The target was a cystatin domain-containing protein from Euteleosteomorpha.

Target sequence: MEVKMLLLLTALEVGRAAGRHHGLSMPGSPSNISRNDATLQQVVLNAAHSFNNQSNDAFLFKPSAIHRAQRQVVKGIRYIVDFQISRTVCHKRDHIKDLSKCDLQPSGRLHQTFQCHLELWVIPWKHQSEILELLCKP

Starting nanobody, numbered sequentially along the chain: QVQLQESGGGLVQPGGSLRLSCAASGFTFSSSYMRWYRQAPGEEREFVAFINRSGGFANYADSVKGRFTISRDNGKNTLYLQMNSLKPEDTAVYFCVALDDGLDYSWGQGTQVTVSS

This is the structural model for those sequences.
Amino acid sequence: MEVKMLLLLTALEVGRAAGRHHGLSMPGSPSNISRNDATLQQVVLNAAHSFNNQSNDAFLFKPSAIHRAQRQVVKGIRYIVDFQISRTVCHKRDHIKDLSKCDLQPSGRLHQTFQCHLELWVIPWKHQSEILELLCKP
Amino acid sequence: QVQLQESGGGLVQPGGSLRLSCAASGFTFSSSYMRWYRQAPGEEREFVAFINRSGGFANYADSVKGRFTISRDNGKNTLYLQMNSLKPEDTAVYFCVALDDGLDYSWGQGTQVTVSS
Repeated sequence: MEVKMLLLLTALEVGRAAGRHHGLSMPGSPSNISRNDATLQQVVLNAAHSFNNQSNDAFLFKPSAIHRAQRQVVKGIRYIVDFQISRTVCHKRDHIKDLSKCDLQPSGRLHQTFQCHLELWVIPWKHQSEILELLCKP
Repeated sequence: QVQLQESGGGLVQPGGSLRLSCAASGFTFSSSYMRWYRQAPGEEREFVAFINRSGGFANYADSVKGRFTISRDNGKNTLYLQMNSLKPEDTAVYFCVALDDGLDYSWGQGTQVTVSS
């Protein structure tokens, strides 16, 4: 009975990662996620849009590397991502929405890279996400 | 026990300014994320501004961008909202909100802001 109850509790805790919001929520340990994860790719792309919205640069930046990514169960899901953004050839004034169509600046004076730390809170039952932290340094 | 006490609300003319303060106690203020919410009569609570633990990152609702500035002083355990170019639609009760490490909310009592033409 003790072993069976322990296995059931483990399965229920994995089920909580699906974002059920009733009852007390306890933070889980962060766990690594694949850099190729489709949700993660969208997460860093949205963070780049947020950076571009606040930037005074003449060009758009896009994600160019993901160094580390973790996911944590909280009241929702917290993503903790260290990633890199780099200046593209696309001008900010052209209002291009799809950054994947923007080539990176070649080596030279226009090449610029920032190292970014992102914390994102995803609240699946509200169909929303919130940036808790986005800090980018050259 | 988390305690959040807002102050600095009042009556102001359109175009005017106010600075709200939130004194925090009963928790490690520097380890929390902080927010301002507001609630107009007959409306649901609305997000206003967010600030990270260090104060180095902030985010705003579109309706207040460029007019409001959130800040914090971790040495004084105090959160601030500088409100400029106030409009009648900014009339609401303003709430200080703390998010702990598990992203659990703690709410202040609120302070009334009235922008009257």

All structures and binding outcomes described here were predicted by computation, and none was measured.

## Mutant 1: Phe57→Trp and Gly102→Asn

In the binder, Phe57 of CDR2 lay along the target strand from Ile131 to Leu134, while Gly102 of CDR3 grazed target Pro27, Val74, Lys75 and Arg78. Predicted affinity after the substitutions stood above that of the starting design, and this mutant became the template, the best design so far and the basis for further changes.

Trp57 kept the strand contacts and added a hydrogen bond to the Leu134 backbone. Asn102 settled against the target loops, hydrogen-bonding to Ser25 and, backbone to backbone, to Lys75. Either anchor could explain the gain.

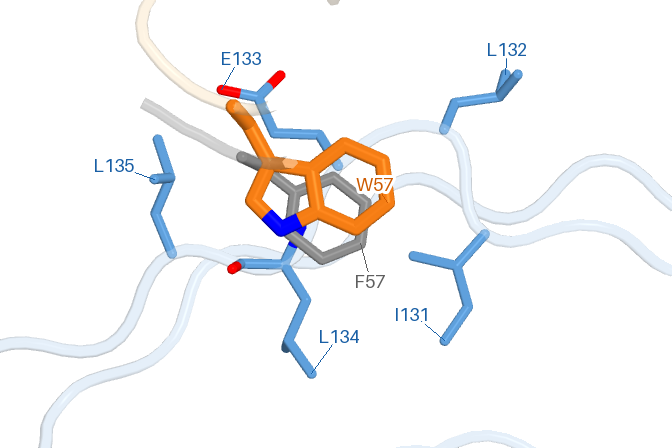
Phe57→Trp beside target Ile131 to Leu135, with the old side chain gray, the new one orange and target residues blue. These views use one predicted model apiece and draw its polar contacts as dashes; only those that persist from model to model count as bonds in the text.

## Mutant 2: Trp57→Phe and Asp101→Asn

Trp57 held the target strand, and Asp101 in CDR3 made a backbone hydrogen bond with target Arg78. For this binder, the pair was predicted to hinder binding. Asn101 preserved its bond, but Phe57 lost contact with target Leu134. That loss probably mattered, although removing a negative charge near Arg78 may also have contributed.

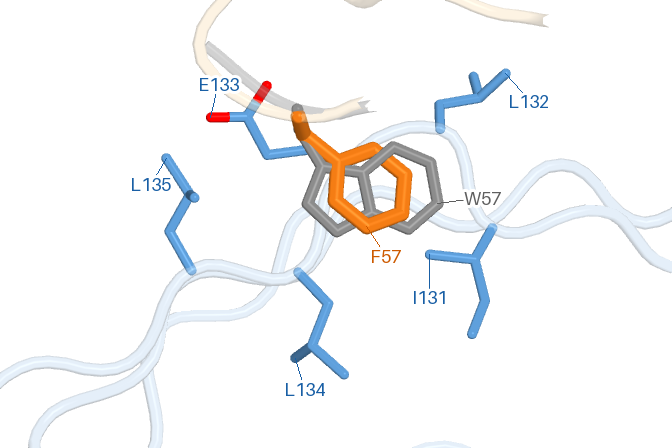
Trp57→Phe beside target Ile131 to Leu135.

## Mutant 3: Phe50→Tyr and Asn102→Ile

Phe50 in CDR2 rested on target Leu132, and Asn102 bridged the target loops carrying Ser25 and Lys75. Modelled engagement was reduced relative to the template. Tyr50 gained a hydrogen bond to the Leu132 backbone, but binder Trp57 lost that leucine, and Ile102 only skimmed the target. A branched, nonpolar side chain seemed poorly suited to those loops.

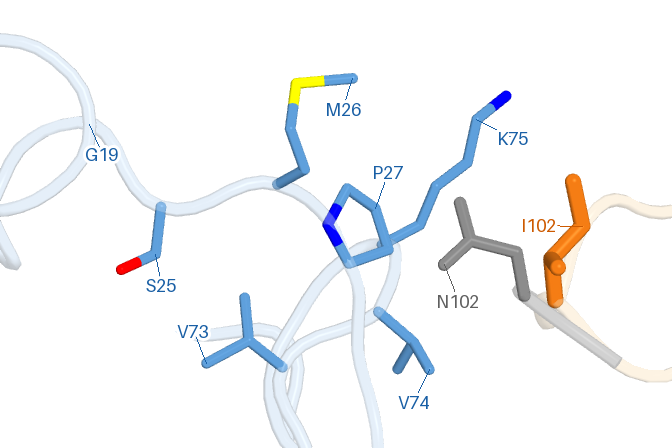
Asn102→Ile near target Ser25, Pro27, Val74 and Lys75.

## Mutant 4: Leu103→Met and Tyr105→Glu

In CDR3, Leu103 sat on a hydrophobic patch formed by target Val74, Trp121 and Leu132, and Tyr105 also leaned on Trp121. The mutant was predicted to be strongly affinity-enhancing and became the template.

Met103 touched the same residues as the leucine, while Glu105 made no persistent contact, so the contacts alone did not explain the gain. Flexible methionine may have fitted the patch better, or glutamate may have complemented the target's basic residues from a distance.

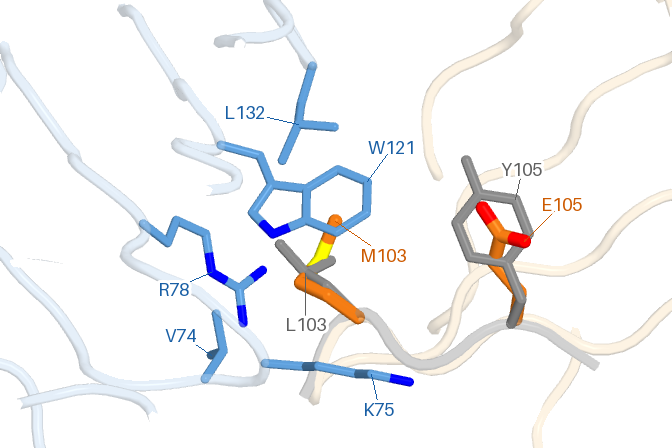
Leu103→Met and Tyr105→Glu with target Val74, Trp121 and Leu132.

## Mutant 5: Phe50→Gly and Trp57→Arg

Both binder aromatics covered target Leu132, with Trp57 now reaching along the strand to Leu135. Computed affinity after their replacement fell far below the template's. Gly50 had no lasting contact, and Arg57 retained only target Ile131 while hydrogen-bonding to target Ser50. The nanobody shifted, and new polar contacts elsewhere apparently could not make up for the lost aromatic surface.

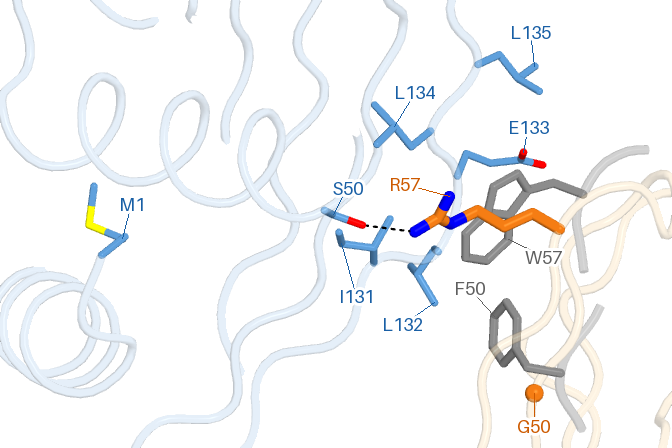
Phe50→Gly and Trp57→Arg with target Ser50 and Ile131 to Leu135.

## Mutant 6: Gly56→Gln and Asn102→Arg

Gly56 in CDR2 brushed target Leu135, while Asn102 nestled against target Ser25, Met26, Pro27 and Val74. Together the substitutions hindered predicted binding. Gln56 remained peripheral. Arg102 kept the backbone bond with target Lys75 but otherwise rested only on Pro27, suggesting that a long side chain fitted these loops less snugly.

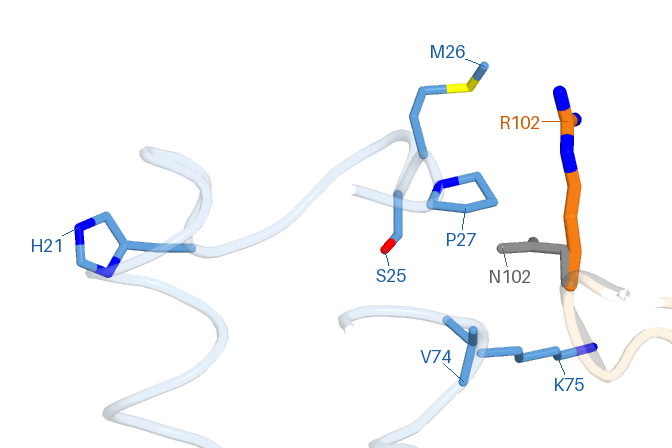
Asn102→Arg near target Ser25 to Pro27, Val74 and Lys75.

## Mutant 7: Asn52→Leu and Asn102→Ser

Asn52 in CDR2 hydrogen-bonded to target Glu133, and Asn102 held the target loops. Engagement was predicted to be greatly reduced. Leu52 lay against target Glu133 and Leu134 without that bond, and Ser102, perhaps too short, made only glancing contacts. The binder moved, and its Phe50 and Trp57 both came off target Leu132.

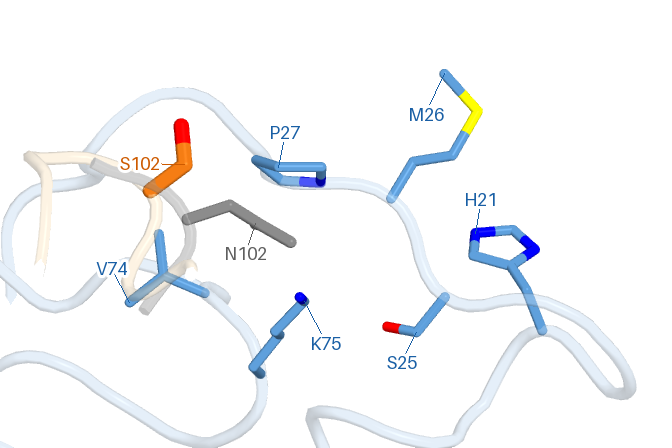
Asn102→Ser near target Ser25 to Pro27, Val74 and Lys75.

## Mutant 8: Tyr33→Arg and Arg53→Ile

Tyr33 in CDR1 hydrogen-bonded to target Arg78 and Glu119 and touched Leu132. Arg53 in CDR2 formed a salt bridge with the same glutamate, despite lying near Arg78. This mutant was modelled as affinity-lowering.

Arg33 took over both the salt bridge and the unfavorable proximity to Arg78, Ile53 disengaged, and binder Asp101 lost its bond to Arg78. Neutral tyrosine probably suited these oppositely charged target residues better.

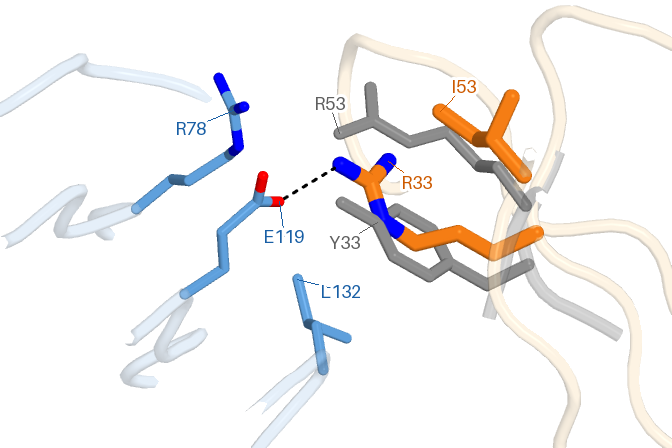
Tyr33→Arg and Arg53→Ile with target Arg78, Glu119 and Leu132.

## Mutant 9: Tyr33→Arg and Trp57→Phe

Tyr33 linked target Arg78 and Glu119, and Trp57 bonded to the target backbone at Leu134. Expected affinity stood below that of the template. Arg33 again paired with Glu119, while binder Arg53 lost its salt bridge, possibly through competition, and binder Asp101 lost its hydrogen bond. Phe57 still covered the strand but, lacking the indole NH, offered no side-chain donor.

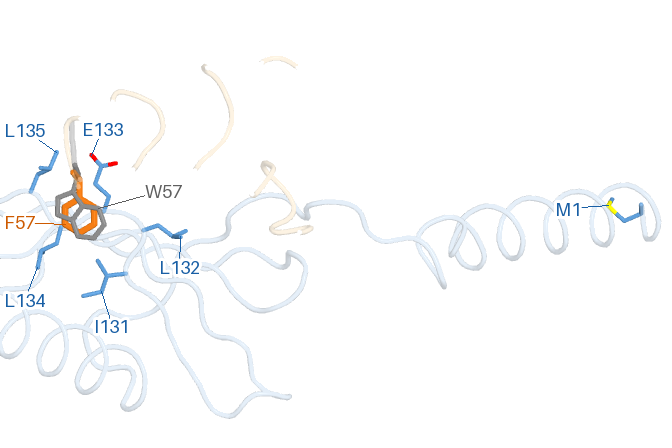
Trp57→Phe along target Ile131 to Leu135.

## Mutant 10: Asn52→Arg and Asn59→Asp

Asn52 bonded to target Glu133, whereas Asn59, also in CDR2, had no stable partner on the target. The substitutions severely hindered modelled binding. Arg52 bonded to the target Ile131 backbone instead of forming a salt bridge with Glu133. The pose changed and binder Trp57 lost much of its hold, plausibly through crowding by the arginine.

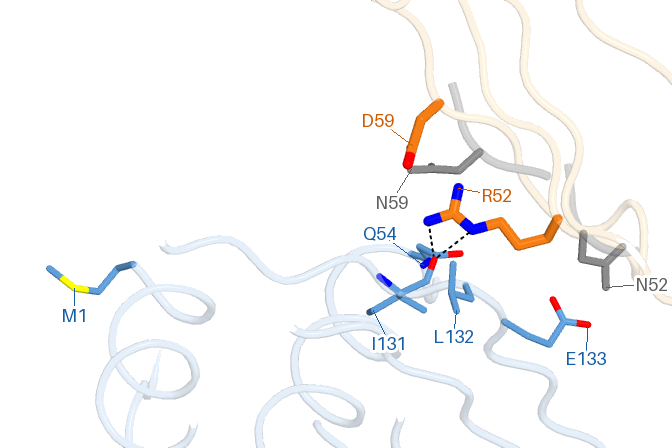
Asn52→Arg and Asn59→Asp with target Gln54 and Ile131 to Glu133.

## Mutant 11: Trp57→Leu and Asn102→Lys

Trp57 and Asn102 bonded to the target backbone at Leu134 and Lys75, respectively. Computed engagement dropped sharply relative to the template. Both bonds disappeared: Leu57 reached only target Ile131 and Glu133, and Lys102 scarcely met the loops. Loosening two separate anchors at once probably accounted for the size of the drop.

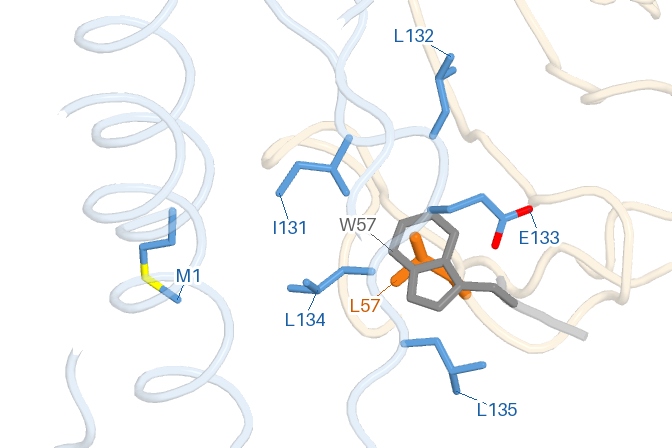
Trp57→Leu beside target Ile131 to Leu135.

## Mutant 12: Trp57→Arg and Met103→Trp

Trp57 lay along the target strand, and Met103 occupied the patch around target Trp121. The prediction classed this mutant as strongly affinity-lowering. Trp103 extended to target Lys75 and Arg78, and Arg57 bonded to the target backbone at Ile131 instead of Leu134. The binder was displaced, and its Tyr33 and Asp101 lost their hydrogen bonds, so the wider contact may have come at the expense of the overall fit.

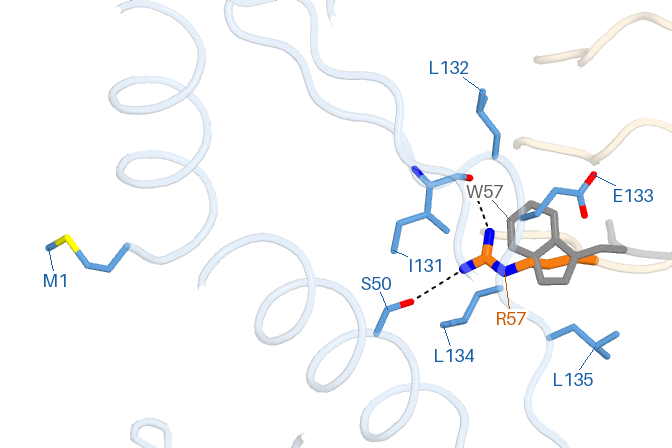
Trp57→Arg with target Ser50 and Ile131 to Leu135.

## Mutant 13: Asn52→Ile and Asp104→Asn

Asn52 bonded to target Glu133, and Asp104 in CDR3 formed a salt bridge with target Lys75. Predicted affinity ended far below the template's. Ile52 touched the strand without hydrogen-bonding, and Asn104 kept only a hydrogen bond to Lys75. Weakening these polar links may have caused the accompanying shift, which took binder Trp57 off much of the strand.

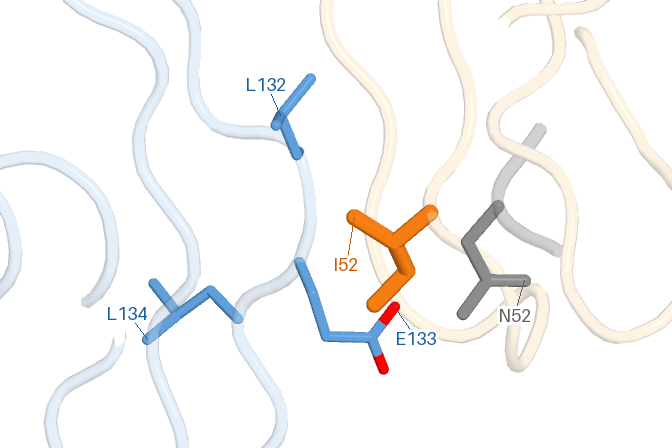
Asn52→Ile beside target Leu132, Glu133 and Leu134.

## Mutant 14: Arg35→Glu and Arg53→Glu

Binder Arg35, in CDR1, and Arg53 formed salt bridges with target Glu130 and Glu119, respectively. Reversing both charges was predicted to hinder binding greatly. The nanobody could not be placed reliably, leaving no new contacts to interpret, but repulsion between acidic side chains was the likely cause.

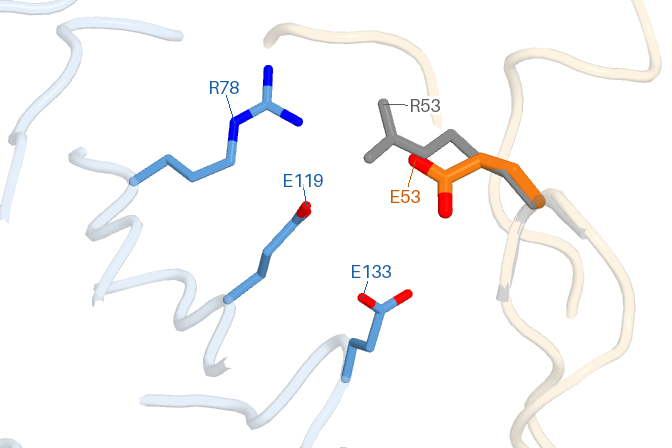
Arg53→Glu, laid onto the template's pose, with target Arg78, Glu119 and Glu133.

## Mutant 15: Phe50→Asp and Leu99→Gly

Phe50 covered target Leu132, and Leu99 in CDR3 pressed against target Trp121. Modelled engagement was much reduced, and no dependable binding orientation emerged. Putting a charge beside the leucine while removing the side chain facing the tryptophan presumably undermined the hydrophobic center of the interface.

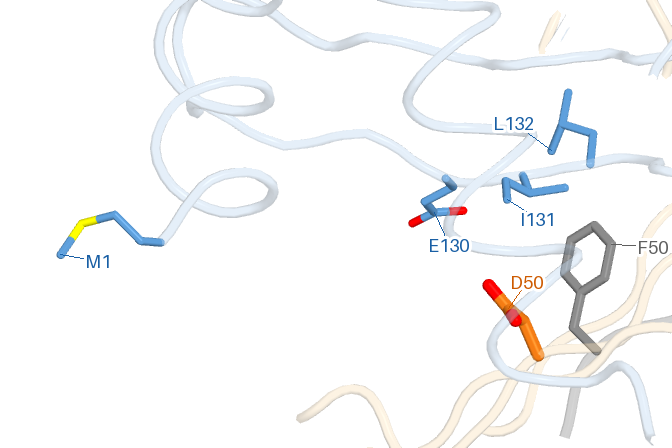
Phe50→Asp with target Glu130, Ile131 and Leu132.

## Mutant 16: Phe50→Leu and Leu99→Ile

Phe50 and Leu99, the partners of target Leu132 and Trp121, were here exchanged for other hydrophobic residues. The mutant came out as affinity-lowering in the prediction. Both contacts survived, though binder Asp101 lost its bond to target Arg78. The contacts explained little, but side-chain shape may have mattered as well as hydrophobicity.

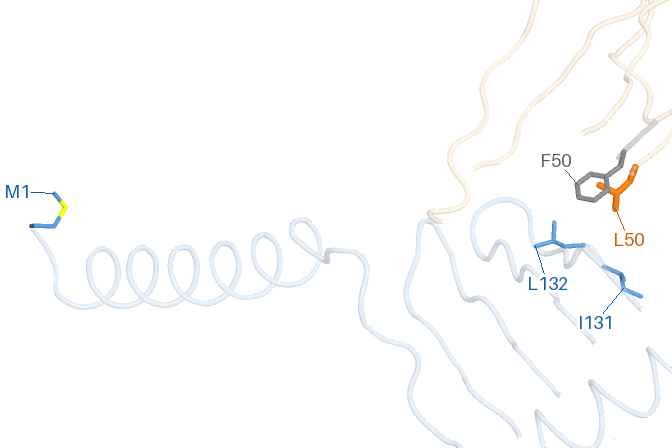
Phe50→Leu beside target Ile131 and Leu132.

## What the predictions favored

The best design was mutant 4, carrying Phe57→Trp, Gly102→Asn, Leu103→Met and Tyr105→Glu. Its predicted binding was far better than the starting nanobody's, and its interface was modelled with moderate confidence.

Final sequence: QVQLQESGGGLVQPGGSLRLSCAASGFTFSSSYMRWYRQAPGEEREFVAFINRSGGWANYADSVKGRFTISRDNGKNTLYLQMNSLKPEDTAVYFCVALDDNMDESWGQGTQVTVSS

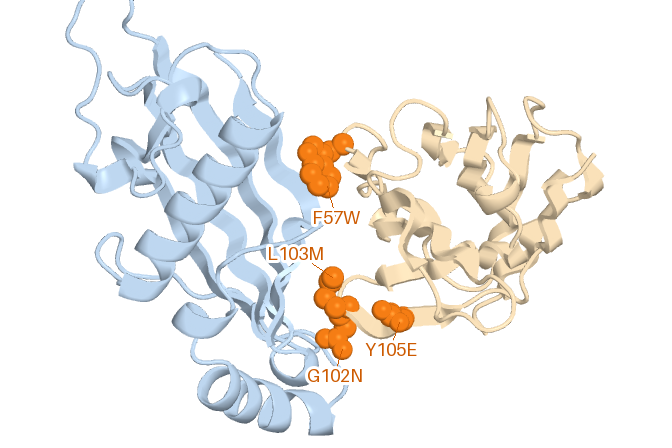
The final complex, with the target pale blue, the binder pale orange and side chains that differ from the start as orange spheres.

Because substitutions came in pairs, preferences at single positions remained inferences. The predictions favored hydrophobic cover for target Val74, Trp121 and Leu132, supplied by binder Phe50, Leu99 and Met103. Along the target strand from Ile131 to Leu135, they favored tryptophan at binder position 57, combining a broad ring with a hydrogen-bond donor. Compact, polar asparagines suited binder position 52, facing target Glu133, and position 102, between the target loops. Binder position 105 did not need an aromatic ring.

Around this center, the predictions favored complementary charges, with binder Arg35, Arg53 and Asp104 opposite target Glu130, Glu119 and Lys75, and the binder's neutral Tyr33 bridging target Arg78 and Glu119. In the binder, they argued against acids at 35 and 53, arginine at 33, hydrophobic or long residues at 52 and 102, serine at 102, a bulky ring at 103, and stripping hydrophobic surface from 50, 57 or 99.